Antibody substitutions against a DUF5615 family PIN-like protein

The target is a DUF5615 family PIN-like protein from Cytophagales: MIVADESLNANFTHELRKLGYEIYAIQESDAGISDKEVIEISKRLGSILITEDKDFGEWIFSHHIKDLSVIFLRYEKKYFEKVLNALIDSLNQIDQEPDYQFITITKDKIRKRKL

The starting antibody Fv, numbered sequentially within VH and VL, is: VH: EVQLQQSGAELVKPGASVKLSCTASGFTIAVAFMHWVKQRPEQGLEWIGRIVPKIDDIKYDPKFQGKATITADTSSNTAYLQLSSLTSEDTAVYYCARGDVMDYWGQGTTLTVSS VL: DIVLTQSQKFMSTSVGDRVSVTCKASQNINYNLAWYQQKPGQSPKALIYSADVRYSGVPDRFTGSGSGTDFTLTISNVQSEDLAEYFCQQNAGSRYTFGGGTKLEIK

All structures and effects on binding described here are computed, not measured.

The first mutant carries VL Asn91→Tyr in CDR-L3 and ranks worse than the starting design. The asparagine only grazes target Arg17 and Glu28, and the tyrosine version yields no reliable model of the complex, so the cause is unclear. The start remains the running best.

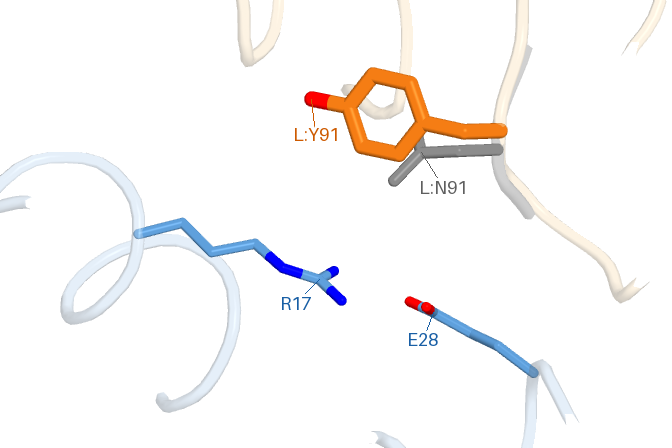
VL Asn91→Tyr beside target Arg17 and Glu28, with the old side chain gray, the new one orange and target residues blue. In every panel, a dashed line is a polar contact in that particular model; the text goes by what most predictions agree on, which may be fewer bonds.

VL Ser94→Ala, also in CDR-L3, is expected to enhance affinity. The main-chain hydrogen bond with target Glu28 persists, and alanine adds packing against target Ser29. A methyl group may suit this helical spot better than a hydroxyl. The substitution is kept.

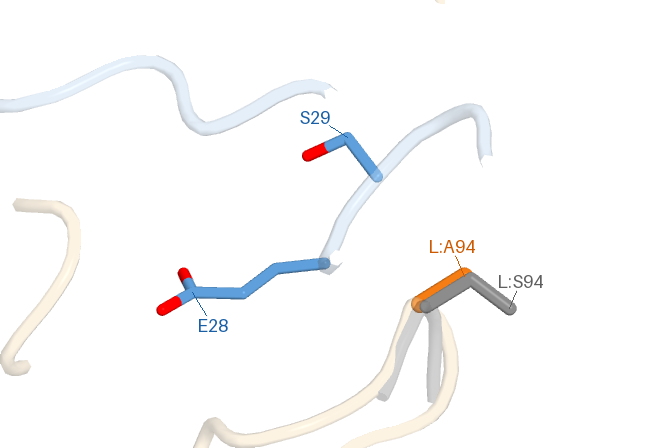
VL Ser94→Ala beside target Glu28 and Ser29.

Combining VH Lys54→Glu and Ile55→Glu in CDR-H2 with VL Asn30→Ile in CDR-L1 is predicted to weaken binding greatly. In the running best, VH Ile55 lies against target Tyr24, Arg44 and Leu45, VH Lys54 rests on that arginine, and VL Asn30 skims target Ala10. The mutant cannot be placed confidently and is dropped. Putting charge on a largely hydrophobic patch is a plausible cost, though no substitution is isolated.

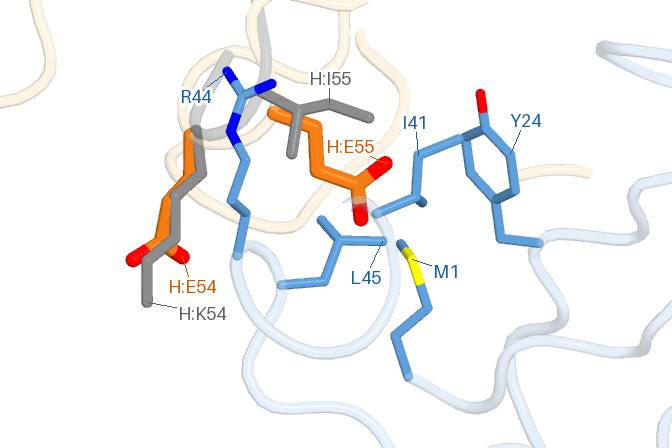
VH Lys54→Glu and Ile55→Glu, laid onto the earlier design's pose, near target Tyr24, Ile41, Arg44 and Leu45.

With VH Ala32→Ser in CDR-H1, the design ranks better. Alanine hardly reaches target Met1 and Glu22, whereas serine hydrogen-bonds to Glu22. A small donor for this acidic loop residue probably explains the gain, and the serine is carried forward.

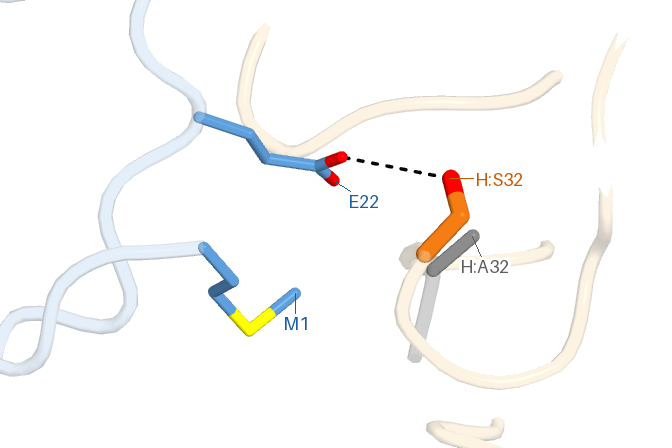
VH Ala32→Ser beside target Met1 and Glu22.

A mutant joining VH Phe33→Tyr in CDR-H1 with VL Asn91→Asp and Gly93→Asn in CDR-L3 is far inferior by the score. The phenylalanine sits against target Met1, Glu22 and Tyr24, while both VL positions make only marginal contact. An added hydroxyl might fit poorly there, but without a trustworthy pose any of the three could be responsible. None is kept.

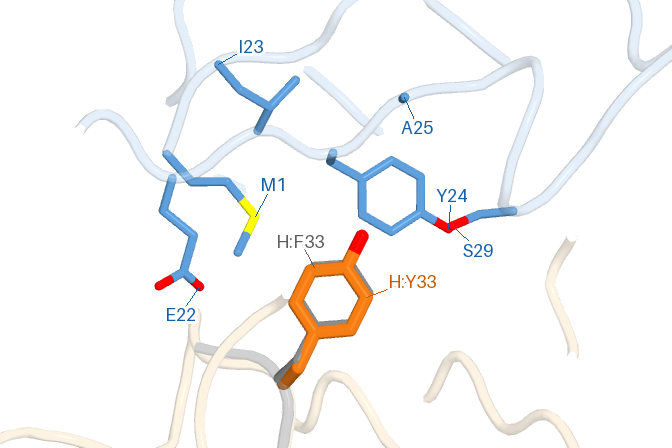
VH Phe33→Tyr among target residues including Met1, Glu22 and Tyr24.

Together, VH Val52→Ala, VH Asp100→Ser and VL Val53→Ser are expected to reduce affinity sharply. VH Asp100, in CDR-H3, forms a salt bridge with target Arg17 and hydrogen bonds with target Glu22 and the Ile23 backbone. The VH and VL valines cover target Tyr24 and Lys18, respectively. Losing the charge while trimming nonpolar surface may remove too much, although the mutant's placement is uncertain. The running best stands.

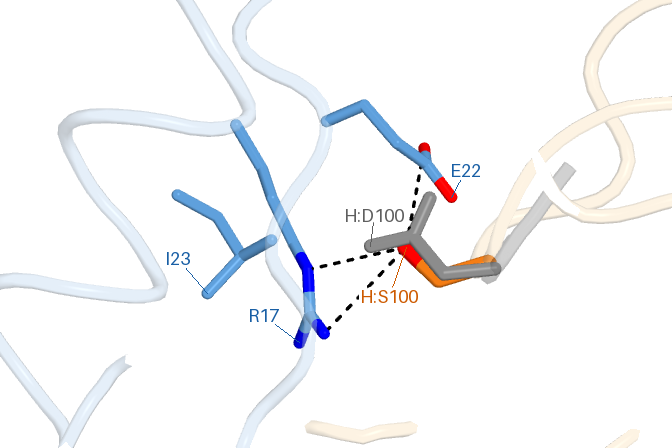
VH Asp100→Ser beside target Arg17, Glu22 and Ile23.

VH Asp57→Ser in CDR-H2, made with VL Val53→Ala and Tyr55→Arg in CDR-L2, is predicted to strengthen binding. Serine preserves the hydrogen bond to Tyr24 on the target's strand while removing a negative charge near target Asp30. VL Ala53 still touches target Lys18, and VL position 55 has no lasting contact in either form. Elsewhere, VH Ile55 gains packing on target Tyr24 and Ile41, and VL Ser50 bonds to target His14, while hydrogen bonds from VH Ile55 to target Arg44 and VL Tyr49 to target Arg17 disappear. Relief of repulsion is a reasonable but unisolated explanation. All three substitutions join the running best.

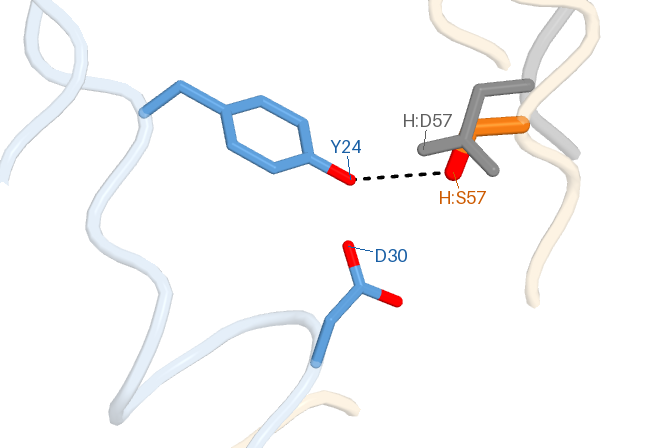
VH Asp57→Ser beside target Tyr24 and Asp30.

The VH Ser32→Glu mutant ranks worse. It exchanges the hydrogen bond to target Glu22 for a like charge close to that residue, which is probably repulsive. VL Asn32 also loses its bond to target Glu28. Serine stays.

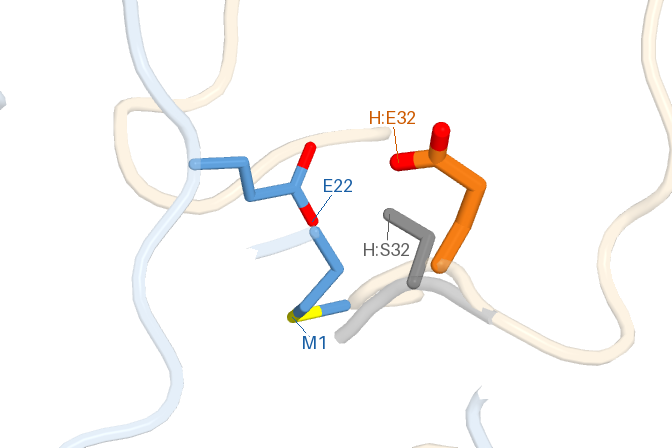
VH Ser32→Glu beside target Met1 and Glu22.

VL Asn91→Tyr, now made on the current running best, is again inferior by the score. This time the complex can be modelled, and the ring engages target Arg17 and Glu28 no more than asparagine does. The VH Lys59 salt bridge to target Asp30 and the VL Asn32 bond to target Glu28 are lost, suggesting that the bulk shifts the interface. It is not adopted.

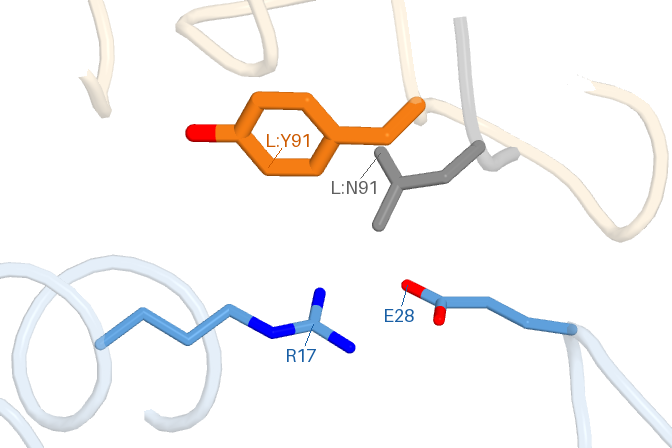
VL Asn91→Tyr beside target Arg17 and Glu28.

VH Ser32→Asn is expected to reduce affinity. Asparagine fails to reproduce serine's hydrogen bond to target Glu22, and the neighbouring VH Phe33 backbone loses its own bond to that residue. Since a neutral amide also falls short, size and geometry seem to matter as well as charge. Serine is retained.

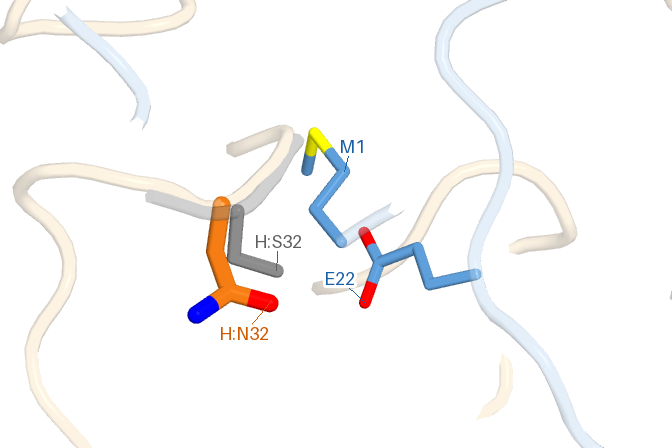
VH Ser32→Asn beside target Met1 and Glu22.

For VL Ala94→Asn, the prediction is weaker binding. The main-chain bond to target Glu28 gives way to glancing contact, and the links from VL Asn32 to target Glu28, VH Lys59 to target Asp30 and the VH Asp100 backbone to target Glu22 also go. Serine and alanine both support the main-chain bond, so this position appears to need a small residue. Alanine remains.

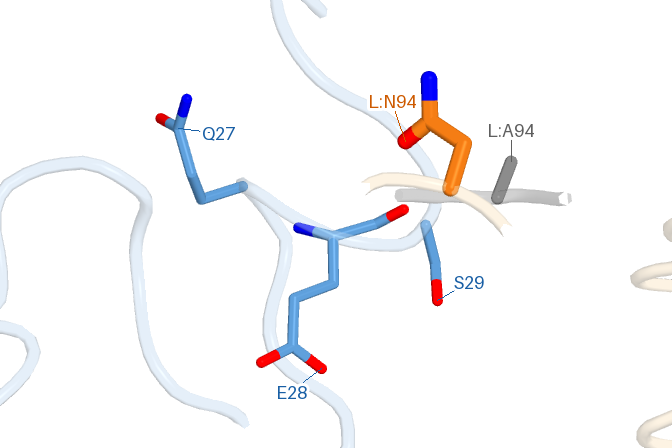
VL Ala94→Asn beside target Gln27, Glu28 and Ser29.

Pairing VH Pro53→Ala in CDR-H2 with VH Val101→Thr in CDR-H3 gives a mutant that is superior by the score. Their own contacts do not explain this: before and after, the first position has no steady partner and the second merely brushes target Arg17. However, VH Asp56 gains a salt bridge with target Arg44, while VH Arg50 loses its hydrogen bond to target Ser29. Removing proline might let the loop settle differently, but either substitution could contribute. Both are carried forward.

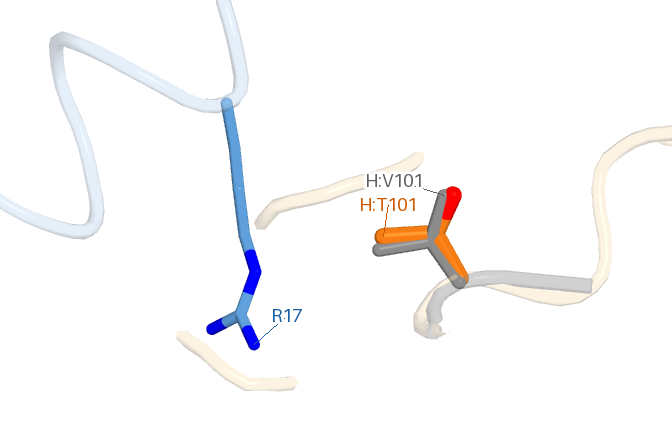
VH Val101→Thr beside target Arg17.

VL Tyr31→Asp in CDR-L1 ranks far worse. Tyrosine leans on His14 in a target helix; aspartate keeps contact there, adds a hydrogen bond and forms a salt bridge with target Lys18. Yet despite some other gains, VH Ser32 and Phe33 lose their bonds to target Glu22, and VH Asp56 its bridge to target Arg44. The new local attraction may draw the antibody away from more valuable contacts. Tyrosine is kept.

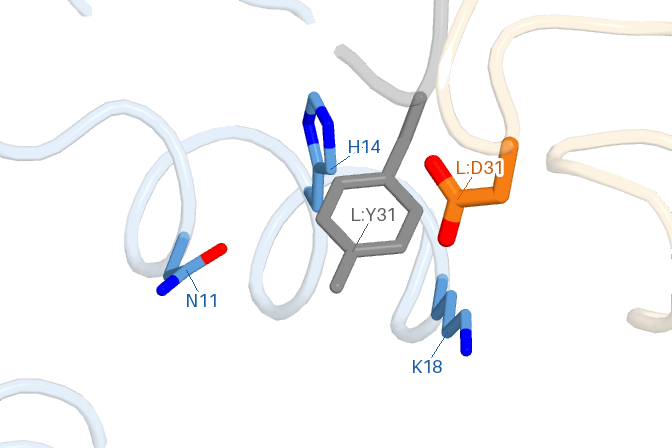
VL Tyr31→Asp beside target Asn11, His14 and Lys18.

The combination of VH Phe33→His, Asp100→Tyr and Thr101→Glu is predicted to weaken binding. Histidine adds a hydrogen bond to target Glu22 but retains packing only on target Tyr24. Tyrosine lies against target Arg17 and bonds to target Glu28, giving up the aspartate's salt bridge and its bond to target Ile23. Glutamate stays peripheral. Salt bridges to target Arg44 and Asp30 vanish too, so the new contacts apparently fail to repay the losses. The mutant is set aside, with the individual effects unresolved.

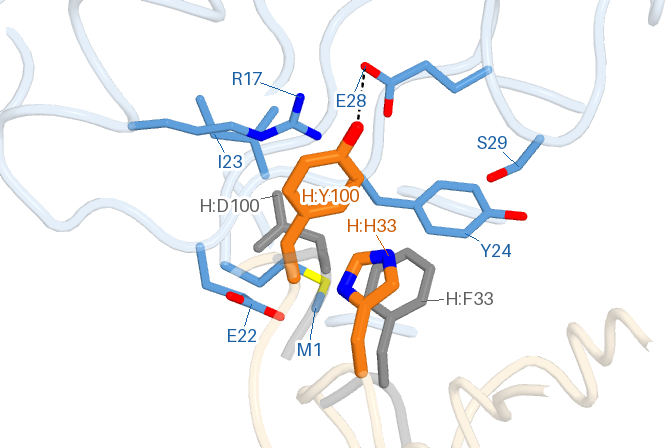
VH Phe33→His and Asp100→Tyr among target residues including Arg17, Glu22, Tyr24 and Glu28.

VH Lys54→Asn with VL Tyr31→Glu ranks worse. The VH position still hydrogen-bonds with target Arg44, now to its backbone, while the glutamate trades packing on target His14 for a salt bridge with target Lys18. The VH Ser32 bond to target Glu22 and the VH Lys59 bridge to target Asp30 are lost. This echoes VL Tyr31→Asp, though the VH substitution may share responsibility. Neither is kept.

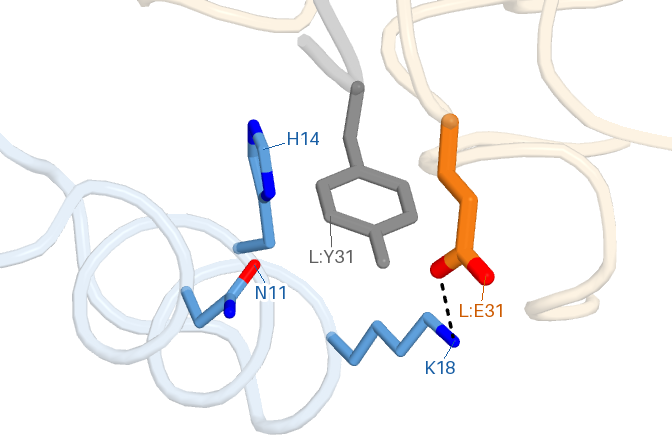
VL Tyr31→Glu beside target Asn11, His14 and Lys18.

The overall best design carries VH Ala32→Ser, Pro53→Ala, Asp57→Ser and Val101→Thr, with VL Val53→Ala, Tyr55→Arg and Ser94→Ala. It ranks far better than the start, and its interface is confidently predicted.

Its sequence is: VH: EVQLQQSGAELVKPGASVKLSCTASGFTIAVSFMHWVKQRPEQGLEWIGRIVAKIDSIKYDPKFQGKATITADTSSNTAYLQLSSLTSEDTAVYYCARGDTMDYWGQGTTLTVSS VL: DIVLTQSQKFMSTSVGDRVSVTCKASQNINYNLAWYQQKPGQSPKALIYSADARRSGVPDRFTGSGSGTDFTLTISNVQSEDLAEYFCQQNAGARYTFGGGTKLEIK

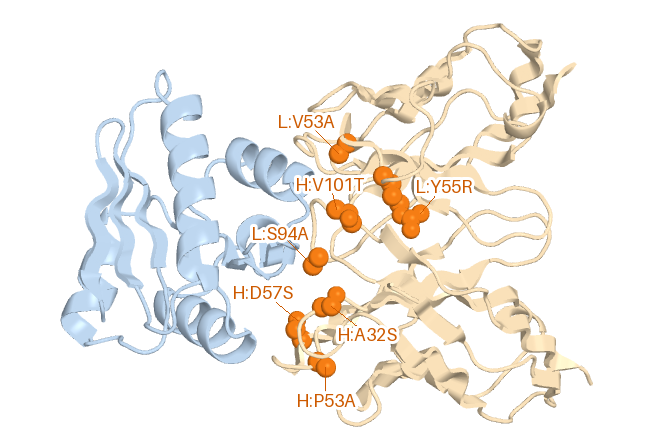
The whole final complex, with the target pale blue, the binder pale orange and side chains that differ from the start as orange spheres.

The predictions favor nonpolar side chains at VH Phe33, Val52 and Ile55 around target Tyr24, with the isoleucine extending to target Ile41 and Leu45. The best design also pairs VH Asp100, Asp56 and Lys59 with target Arg17, Arg44 and Asp30, respectively, and VL Asp52 with target Lys18, and it places neutral VH Ser57 against target Tyr24. These preferences rest on modelled contacts and combined substitutions. Single substitutions give firmer support to a small hydrogen-bond donor at VH Ser32 for target Glu22, a compact VL Ala94 by target Glu28 and Ser29, and aromatic VL Tyr31 on target His14.

The predictions disfavor acids at VH position 32 and VL position 31, larger side chains at VH position 32 and VL positions 91 and 94, and, less certainly, charge at VH position 55. They also argue against adding a salt bridge at the expense of the hydrogen bonds to target Glu22.